A nanobody against a Kocuria YlxR family protein, swap by swap

An aspartate on a loop of the target, a YlxR family protein from Kocuria, stands out at this site: arginines from different loops of the starting nanobody converge on it, and an isoleucine rests against it. All structures here are models, and computation, not experiment, decides whether a change strengthens binding, weakens it or leaves it alone.

Target sequence: MRGNYPNQGCVHFVEHVVRRTCIGCRTVDEPDHLLRLTLSAVETEPVVVVDEDRVLGGRGAWVHPDERCVQTAVKRGAFNRAFRRRVDATAAVHQIERVTRTAGTAQE

Starting nanobody: QVQLVESGGGLVQAGGSLRLSCAASGSSFIIRKMGWYRQAPGKERELVAAILGYGRTKYADSVKGRFTISRDNAKNTVYLQMNSLKPEDTAVYYCNFKGRRYSGPPGDIESYWGKGTPVTVSS

In silico complex, binder last:
Amino acid sequence: MRGNYPNQGCVHFVEHVVRRTCIGCRTVDEPDHLLRLTLSAVETEPVVVVDEDRVLGGRGAWVHPDERCVQTAVKRGAFNRAFRRRVDATAAVHQIERVTRTAGTAQE
Amino acid sequence: QVQLVESGGGLVQAGGSLRLSCAASGSSFIIRKMGWYRQAPGKERELVAAILGYGRTKYADSVKGRFTISRDNAKNTVYLQMNSLKPEDTAVYYCNFKGRRYSGPPGDIESYWGKGTPVTVSS
């Protein structure tokens, strides 16, 4: 009886040549492990939004869906630096932290 | 250590439906990607469906419109609803979680696999 662990050598999607840097931890990673962020407003104070489907235009920034990366980005002003202007990231930060806490942590 | 247990496989006639479950237990884990792969005898394992850490889904072309991946965050469980099954869907189905341990460095990605659950679709 063999175990049912995966075959190491013949499965897996091809690793993409595209790489993005997380603005929080500054680690390079593939886009599937990251969230794309962009700006929603064009007039006064732009609001950072999560571009879940990668369909919004404009300048993008990337962050791990990981509360530590997001908290580091906040502490170090990484959103303003990535978008090269003053931005409001409050809603996006809360959205990301909420999702990552429920996805990765036993809650019982 | 994270353990993944699949369930819900079995024998079903073409046109039928099955719902696979993959329950995660063990250490706290920050998910970046979770998904289902399948491997038919003599073939390479292939991606079937994935959920990214914030909910975006991806599907193999061969299953689009027939399969739906979903998750229940309260139970740390991912599901694969398989409808309109075809004999070509016959395979062992494996779940996979990718992410990092809660206490680990943000750049350290770990990958965990379940033992697999066989699915047989008869004509």

Residues are numbered sequentially along each chain, not by an antibody scheme. That aspartate is target D66, and its partners are binder I30, R32 and R100. Nearby, target D32 forms salt bridges with binder K33 and K58. Each variant carries swaps in the nanobody's binding loops (CDR1, CDR2 or CDR3) and is compared with the template, the best design so far.

I30V shortens the CDR1 isoleucine that rests against target D66. The swap is computed to be favorable and enters the template. Valine keeps that contact, and neighboring binder F29 now lies against target A103. Losing a carbon while keeping the branched shape may let the loop settle closer.

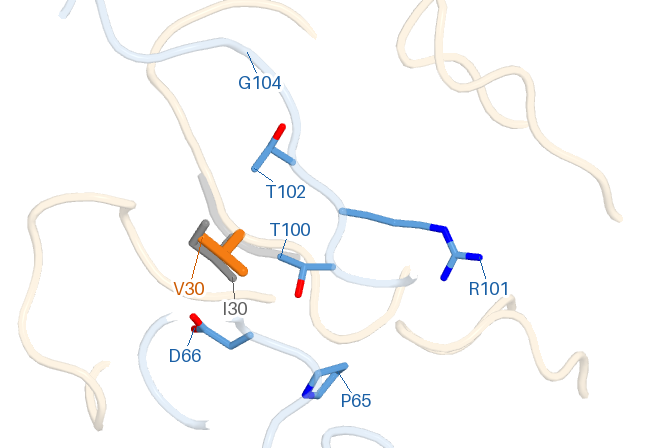
I30V, with the old side chain in gray, the new one in orange, and target residues including P65, D66 and T100 in blue. The close-ups each come from a single predicted structure, whose polar contacts are dashed; only those that persist from model to model count as bonds in the text.

R100D reverses the charge of a CDR3 residue that forms a salt bridge with target D66 and lies against the like-charged target R68. It is predicted to be strongly deleterious, and no reliable bound arrangement emerges. Aspartate might seem a good partner for R68, but repulsion from D66 probably matters more.

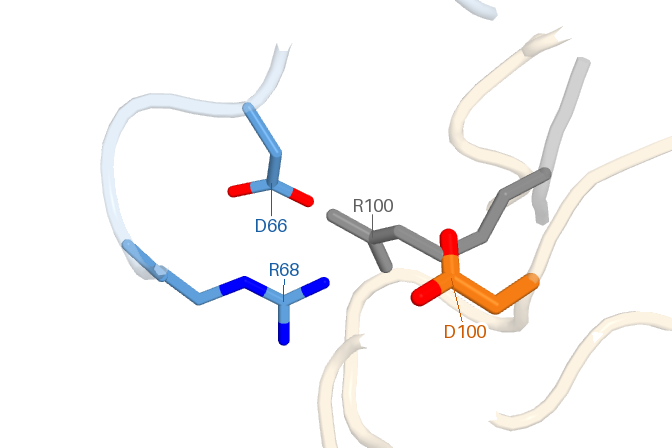
R100D beside target D66 and R68.

G55Y puts a large ring on a CDR2 glycine that only grazes target R101. This is expected to hurt badly, and the nanobody cannot be placed with confidence. There may be no room for the ring, or the loop may need backbone angles that glycine adopts most easily.

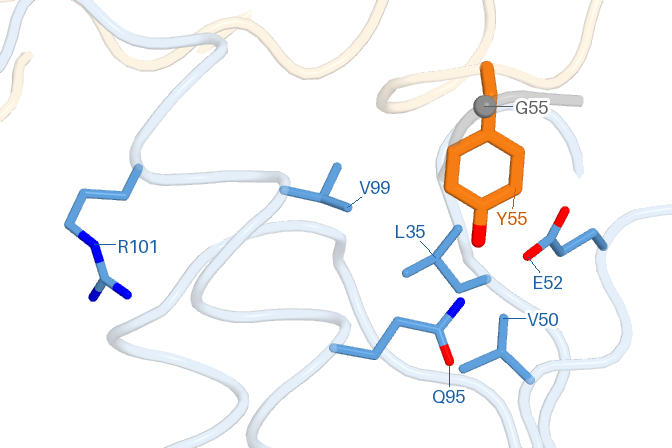
G55Y with target residues including E52, V99 and R101.

R32Y replaces the CDR1 arginine that forms salt bridges with target D29 and D66, leans on target H33 and H64, and hydrogen bonds to H64. The variant is computed to be highly favorable and becomes the template. Tyrosine lies against target H33, H64, P65 and D66 and hydrogen bonds to D66. Binder V30 also reaches target T100, while binder R100 loses its bridge to D66. Despite the surrounding acids, this patch seems to suit an aromatic residue, since histidine and proline rings offer broad surfaces for packing.

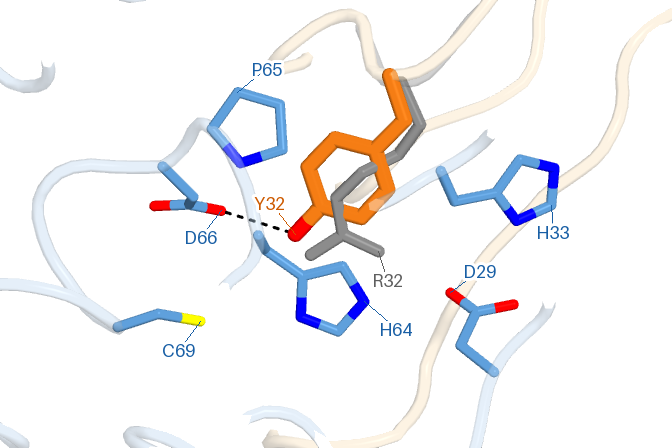
R32Y among target D29, H33, H64, P65 and D66.

Y54F+G104S removes the hydroxyl from a CDR2 tyrosine lying against target L35, V50, E52, Q95 and V99, and adds a small side chain where CDR3 brushes target R68. The pair is predicted to be beneficial, and both swaps are carried forward. F54 keeps those neighbors and adds target I96, while S104 still only brushes R68. Binder R100 regains its bridge to target D66, though binder F29 and V30 lose their packing against target A103 and T100, respectively. A largely hydrophobic patch plausibly prefers phenylalanine, but neither swap is tested alone.

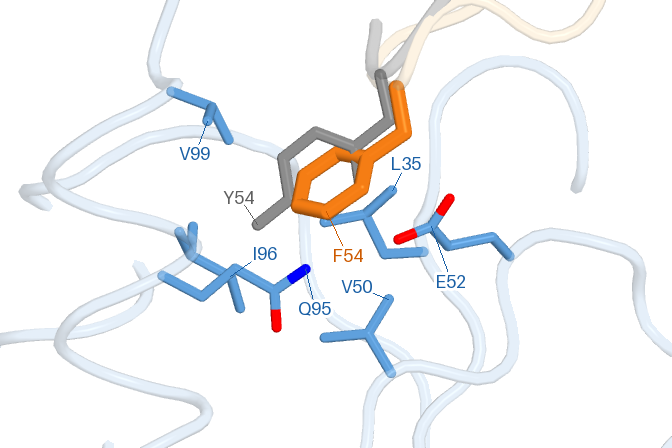
Y54F against target L35, V50, E52, Q95, I96 and V99.

Y102F+P106R alters CDR3, where the tyrosine hydrogen bonds to target E67 and meets target R68 through packing and a backbone hydrogen bond, and the proline skims target C25, R68 and C69. The result is computed to be about neutral, so the template stands. F102 keeps only the backbone bond, and R106 sits near the like-charged target R76. Binder R100 trades its bridge to target D66 for a hydrogen bond to target T27. The bond to E67 appears dispensable, although other adjustments may offset its loss.

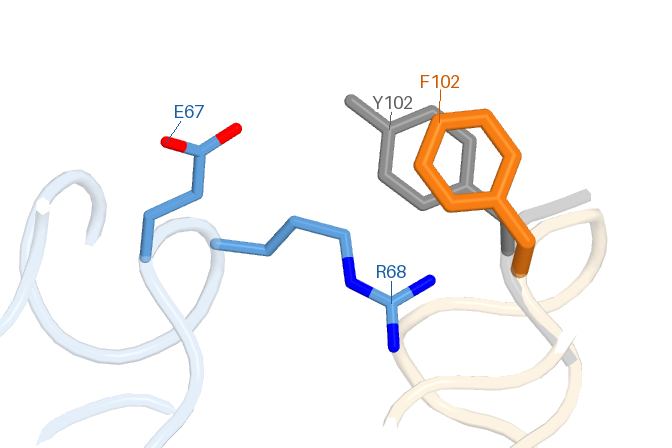
Y102F next to target E67 and R68.

L52D places an acid where a CDR2 leucine presses against target D32. It is predicted to be severely deleterious, leaving no trustworthy model of the complex. The likely cause is repulsion between the carboxylates, which could also disturb the binder lysines paired with target D32.

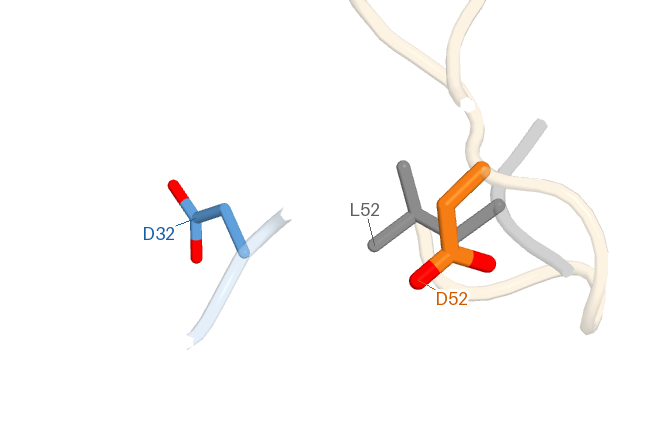
L52D facing target D32.

S27F+S28R enlarges adjacent CDR1 serines that lightly touch the target's tail at A103, G104 and T105, with S28 also reaching A106. The variant is expected to hurt greatly. F27 finds no stable partner, R28 only skims the tail, and the nanobody shifts. Backbone hydrogen bonds vanish between binder G26 and target T105, binder F29 and target A103, and binder I31 and target R101. Bulk at either position may disrupt this pairing of backbones.

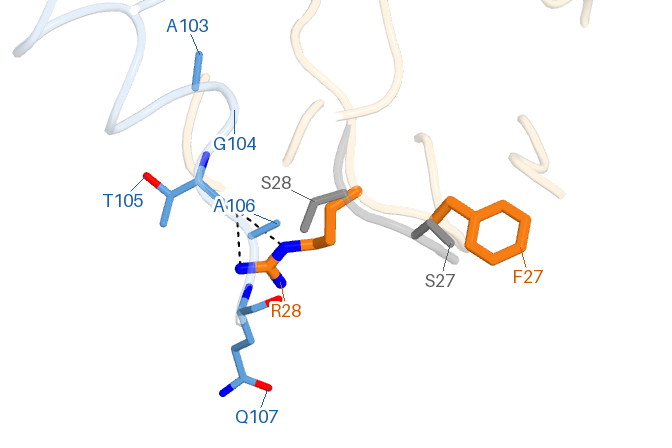
S27F+S28R along target A103 through Q107.

S27N+Y32I changes the same tail-grazing serine, along with the tyrosine that lies against target H33 and H64 through D66. It is computed to be very unfavorable. N27 just reaches target A106, and I32 retains only H33 and P65. The nanobody moves, and its G26 and F29 lose their backbone bonds to the tail. Loss of the ring and its hydroxyl is a plausible cause, though the asparagine may contribute.

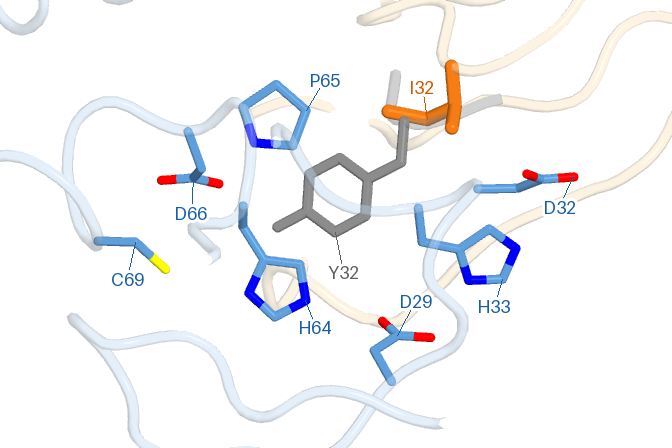
Y32I with target residues including H33, H64, P65 and D66.

F29R puts a charge on the CDR1 residue whose backbone hydrogen bonds to that of target A103. The swap is predicted to be highly deleterious, and the binder's position becomes uncertain. A backbone contact does not explain this, since arginine could make it too. Phenylalanine here commonly tucks into a nanobody's own core, so it may hold CDR1 in shape.

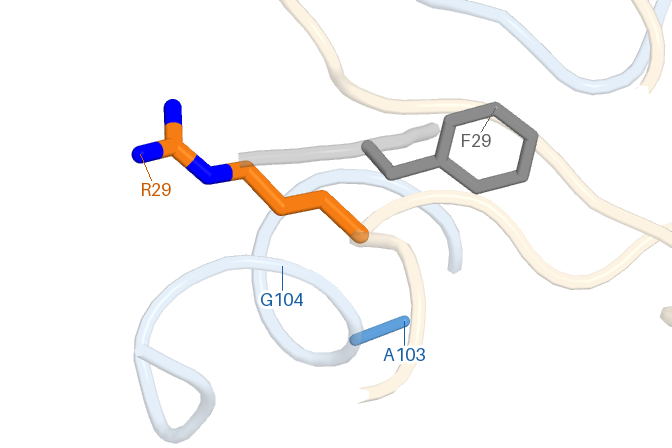
F29R near target A103 and G104.

L52R+Y102F replaces the leucine against target D32 and removes the hydroxyl from the tyrosine that bonds to target E67. Together they are expected to hurt substantially, and no dependable complex results. Y102F has already appeared in a neutral pair, so suspicion falls on L52R, without proof. Arginine complements the target's charge but may be too long, or too close to binder K33 and K58.

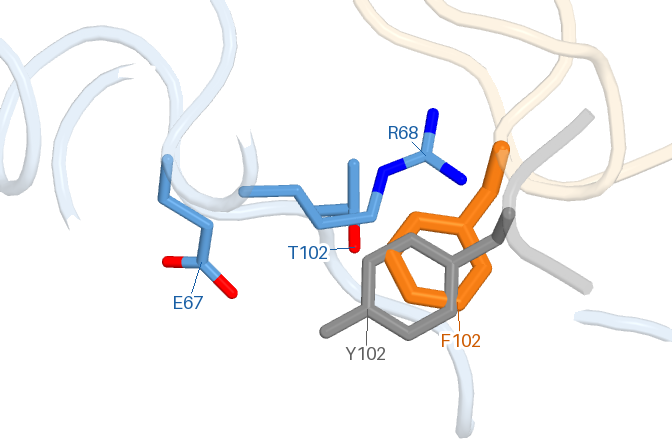
Y102F with target E67, R68 and T102.

G26D adds an acidic side chain to the CDR1 glycine whose backbone bonds to target T105. It is computed to be unfavorable. D26 makes no lasting contact, the nanobody shifts, and binder F29 and I31 also lose their backbone bonds to the tail. New CDR3 contacts with target R68 and C25 apparently fail to compensate. Glycine's small size or flexibility probably allows the chains to pair closely.

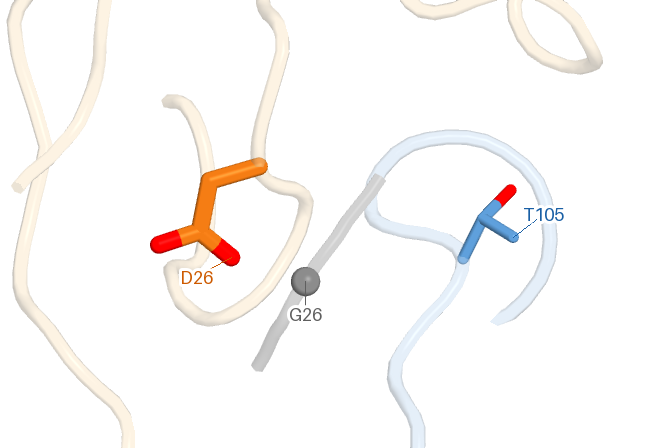
G26D beside target T105.

K58R exchanges the CDR2 lysine that forms a salt bridge with target D32 for another basic residue. The swap is predicted to be roughly neutral and is not kept. Arginine preserves the bridge and adds some packing against the same aspartate, suggesting that either positive side chain serves.

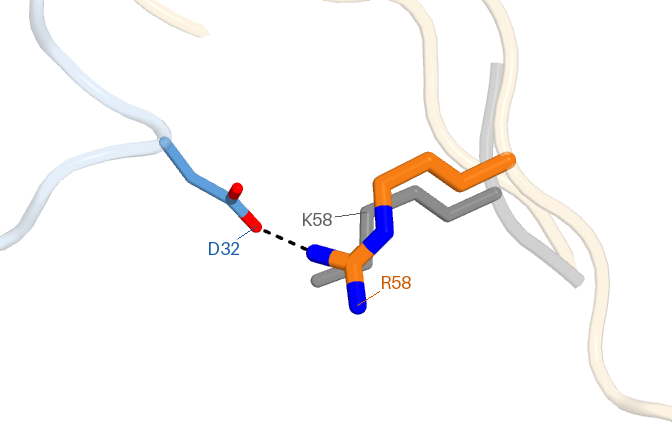
K58R with target D32.

L52V trims the CDR2 leucine that rests on target D32. It is expected to make little difference, and the template keeps leucine. Valine maintains the contact, while binder S28 gains a hydrogen bond to the backbone of target T105 and binder F29 settles against target A103. Set beside the charged replacements, this suggests that position 52 suits a modest, uncharged side chain.

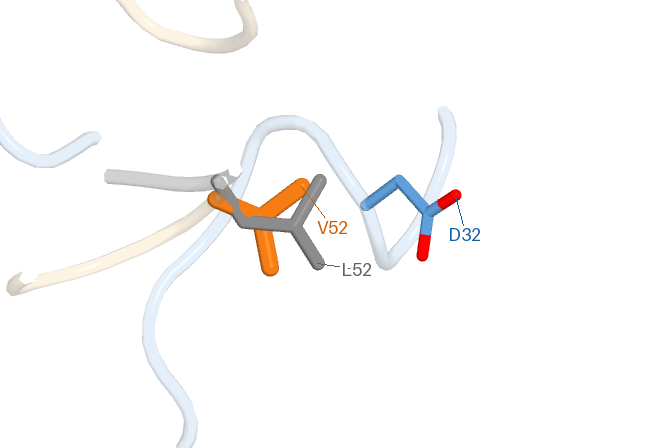
L52V next to target D32.

S27L+Y32D puts leucine at the serine that skims the target's tail, and aspartate at the tyrosine that hydrogen bonds to target D66. The pair is computed to be strongly unfavorable, with no convincing placement of the nanobody. An acid at binder position 32 would give up the ring and face target D29 and D66, although bulk at binder position 27 could also matter.

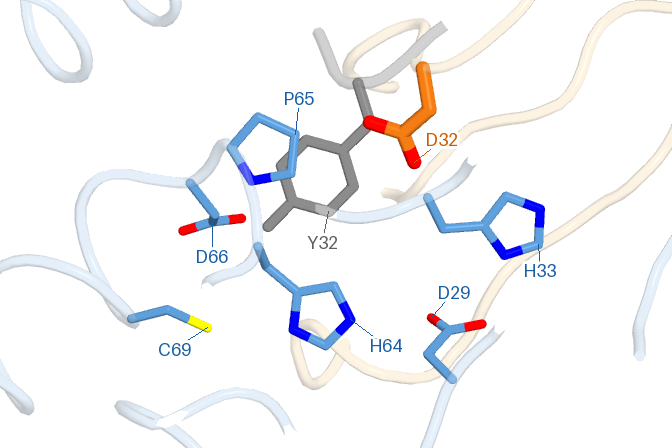
Y32D amid target D29, H33, H64, P65 and D66.

Y32L, on its own, substitutes an aliphatic side chain for the ring that spans target H33, H64, P65 and D66. It is predicted to be sharply deleterious. Leucine holds only P65. The nanobody repositions, gaining bonds from its CDR2 backbone to target E52 but losing those from its G26 and F29 to the tail. Hydrophobicity alone seems insufficient here.

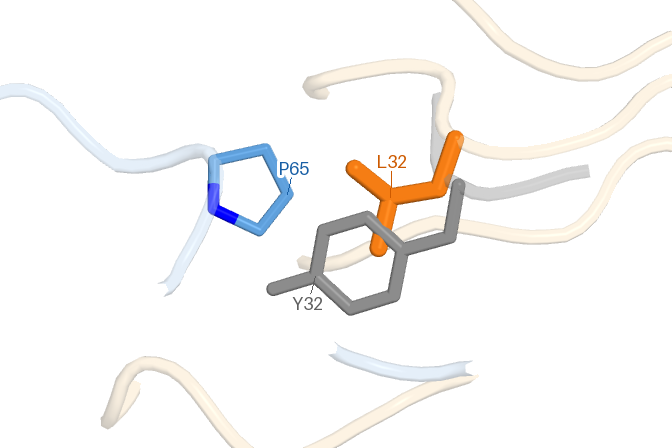
Y32L near target P65, with the old binder laid onto the new pose.

Y32F+F54I removes the hydroxyl that bonds to target D66 and replaces the CDR2 ring nestled among target L35, V50, E52, Q95, I96 and V99. The variant is expected to hurt. F32 keeps target H33, H64 and P65 but loses D66, while I54 loses V50, Q95 and I96. The penalty is milder than in variants that remove the ring at position 32, consistent with that ring mattering, but it cannot be divided between the swaps.

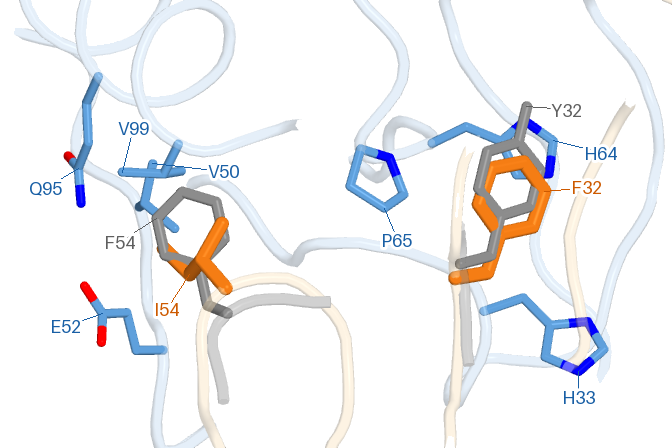
Y32F+F54I with target residues including H33, V50, H64, P65 and V99.

Y32R restores the original arginine in place of the tyrosine lying against target H33 and H64 through D66. It is computed to be highly unfavorable. Salt bridges to target D29 and D66 return, but contact with P65 goes, the nanobody shifts, and CDR1 loses its backbone pairing with the tail. Tyrosine may therefore help to position the whole loop.

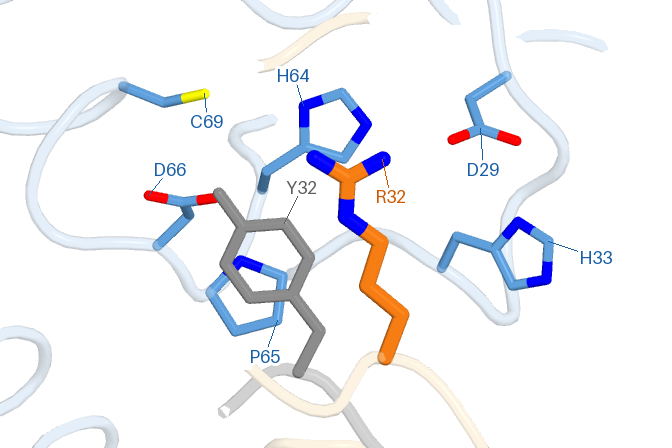
Y32R among target D29, H33, H64, P65 and D66.

The best design overall is I30V+R32Y+Y54F+G104S. It is predicted to bind far better than the starting nanobody, and its interface is modelled with confidence.

Final sequence: QVQLVESGGGLVQAGGSLRLSCAASGSSFVIYKMGWYRQAPGKERELVAAILGFGRTKYADSVKGRFTISRDNAKNTVYLQMNSLKPEDTAVYYCNFKGRRYSSPPGDIESYWGKGTPVTVSS

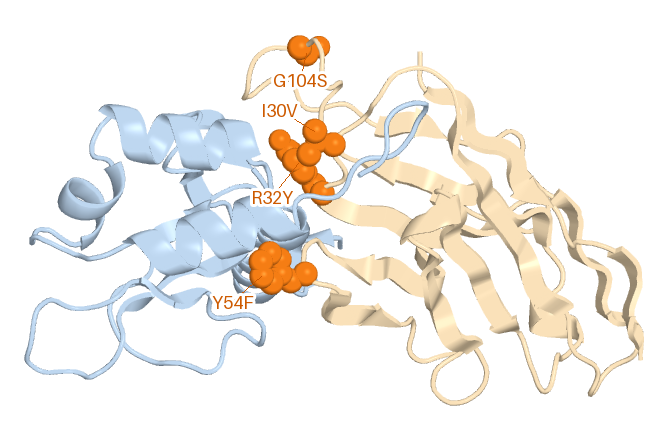
The whole final complex, with the target in pale blue, the binder in pale orange and the side chains changed by I30V+R32Y+Y54F+G104S as orange spheres.

Above all, the predictions favor tyrosine at binder position 32, with its ring against target H33, H64 and P65 and a hydrogen bond to D66. They also favor a CDR1 whose backbone pairs with the target's tail at R101, A103 and T105. That loop does best with G26, F29 and V30, and probably with small residues at 27 and 28.

In CDR2, the favored design has an aromatic residue at 54 facing target L35, V50, I96 and V99, and glycine at 55. Target D32 is best met by leucine or valine at binder position 52, with K33 alongside and either lysine or arginine at 58. In CDR3, the predictions favor keeping R100 near target D66, while 102 and 106 appear more tolerant. They argue against acids at binder positions 26, 52 and 100, arginine at 29 and probably 52, a bulky ring at 55, and non-aromatic residues at 32, even one that offers salt bridges.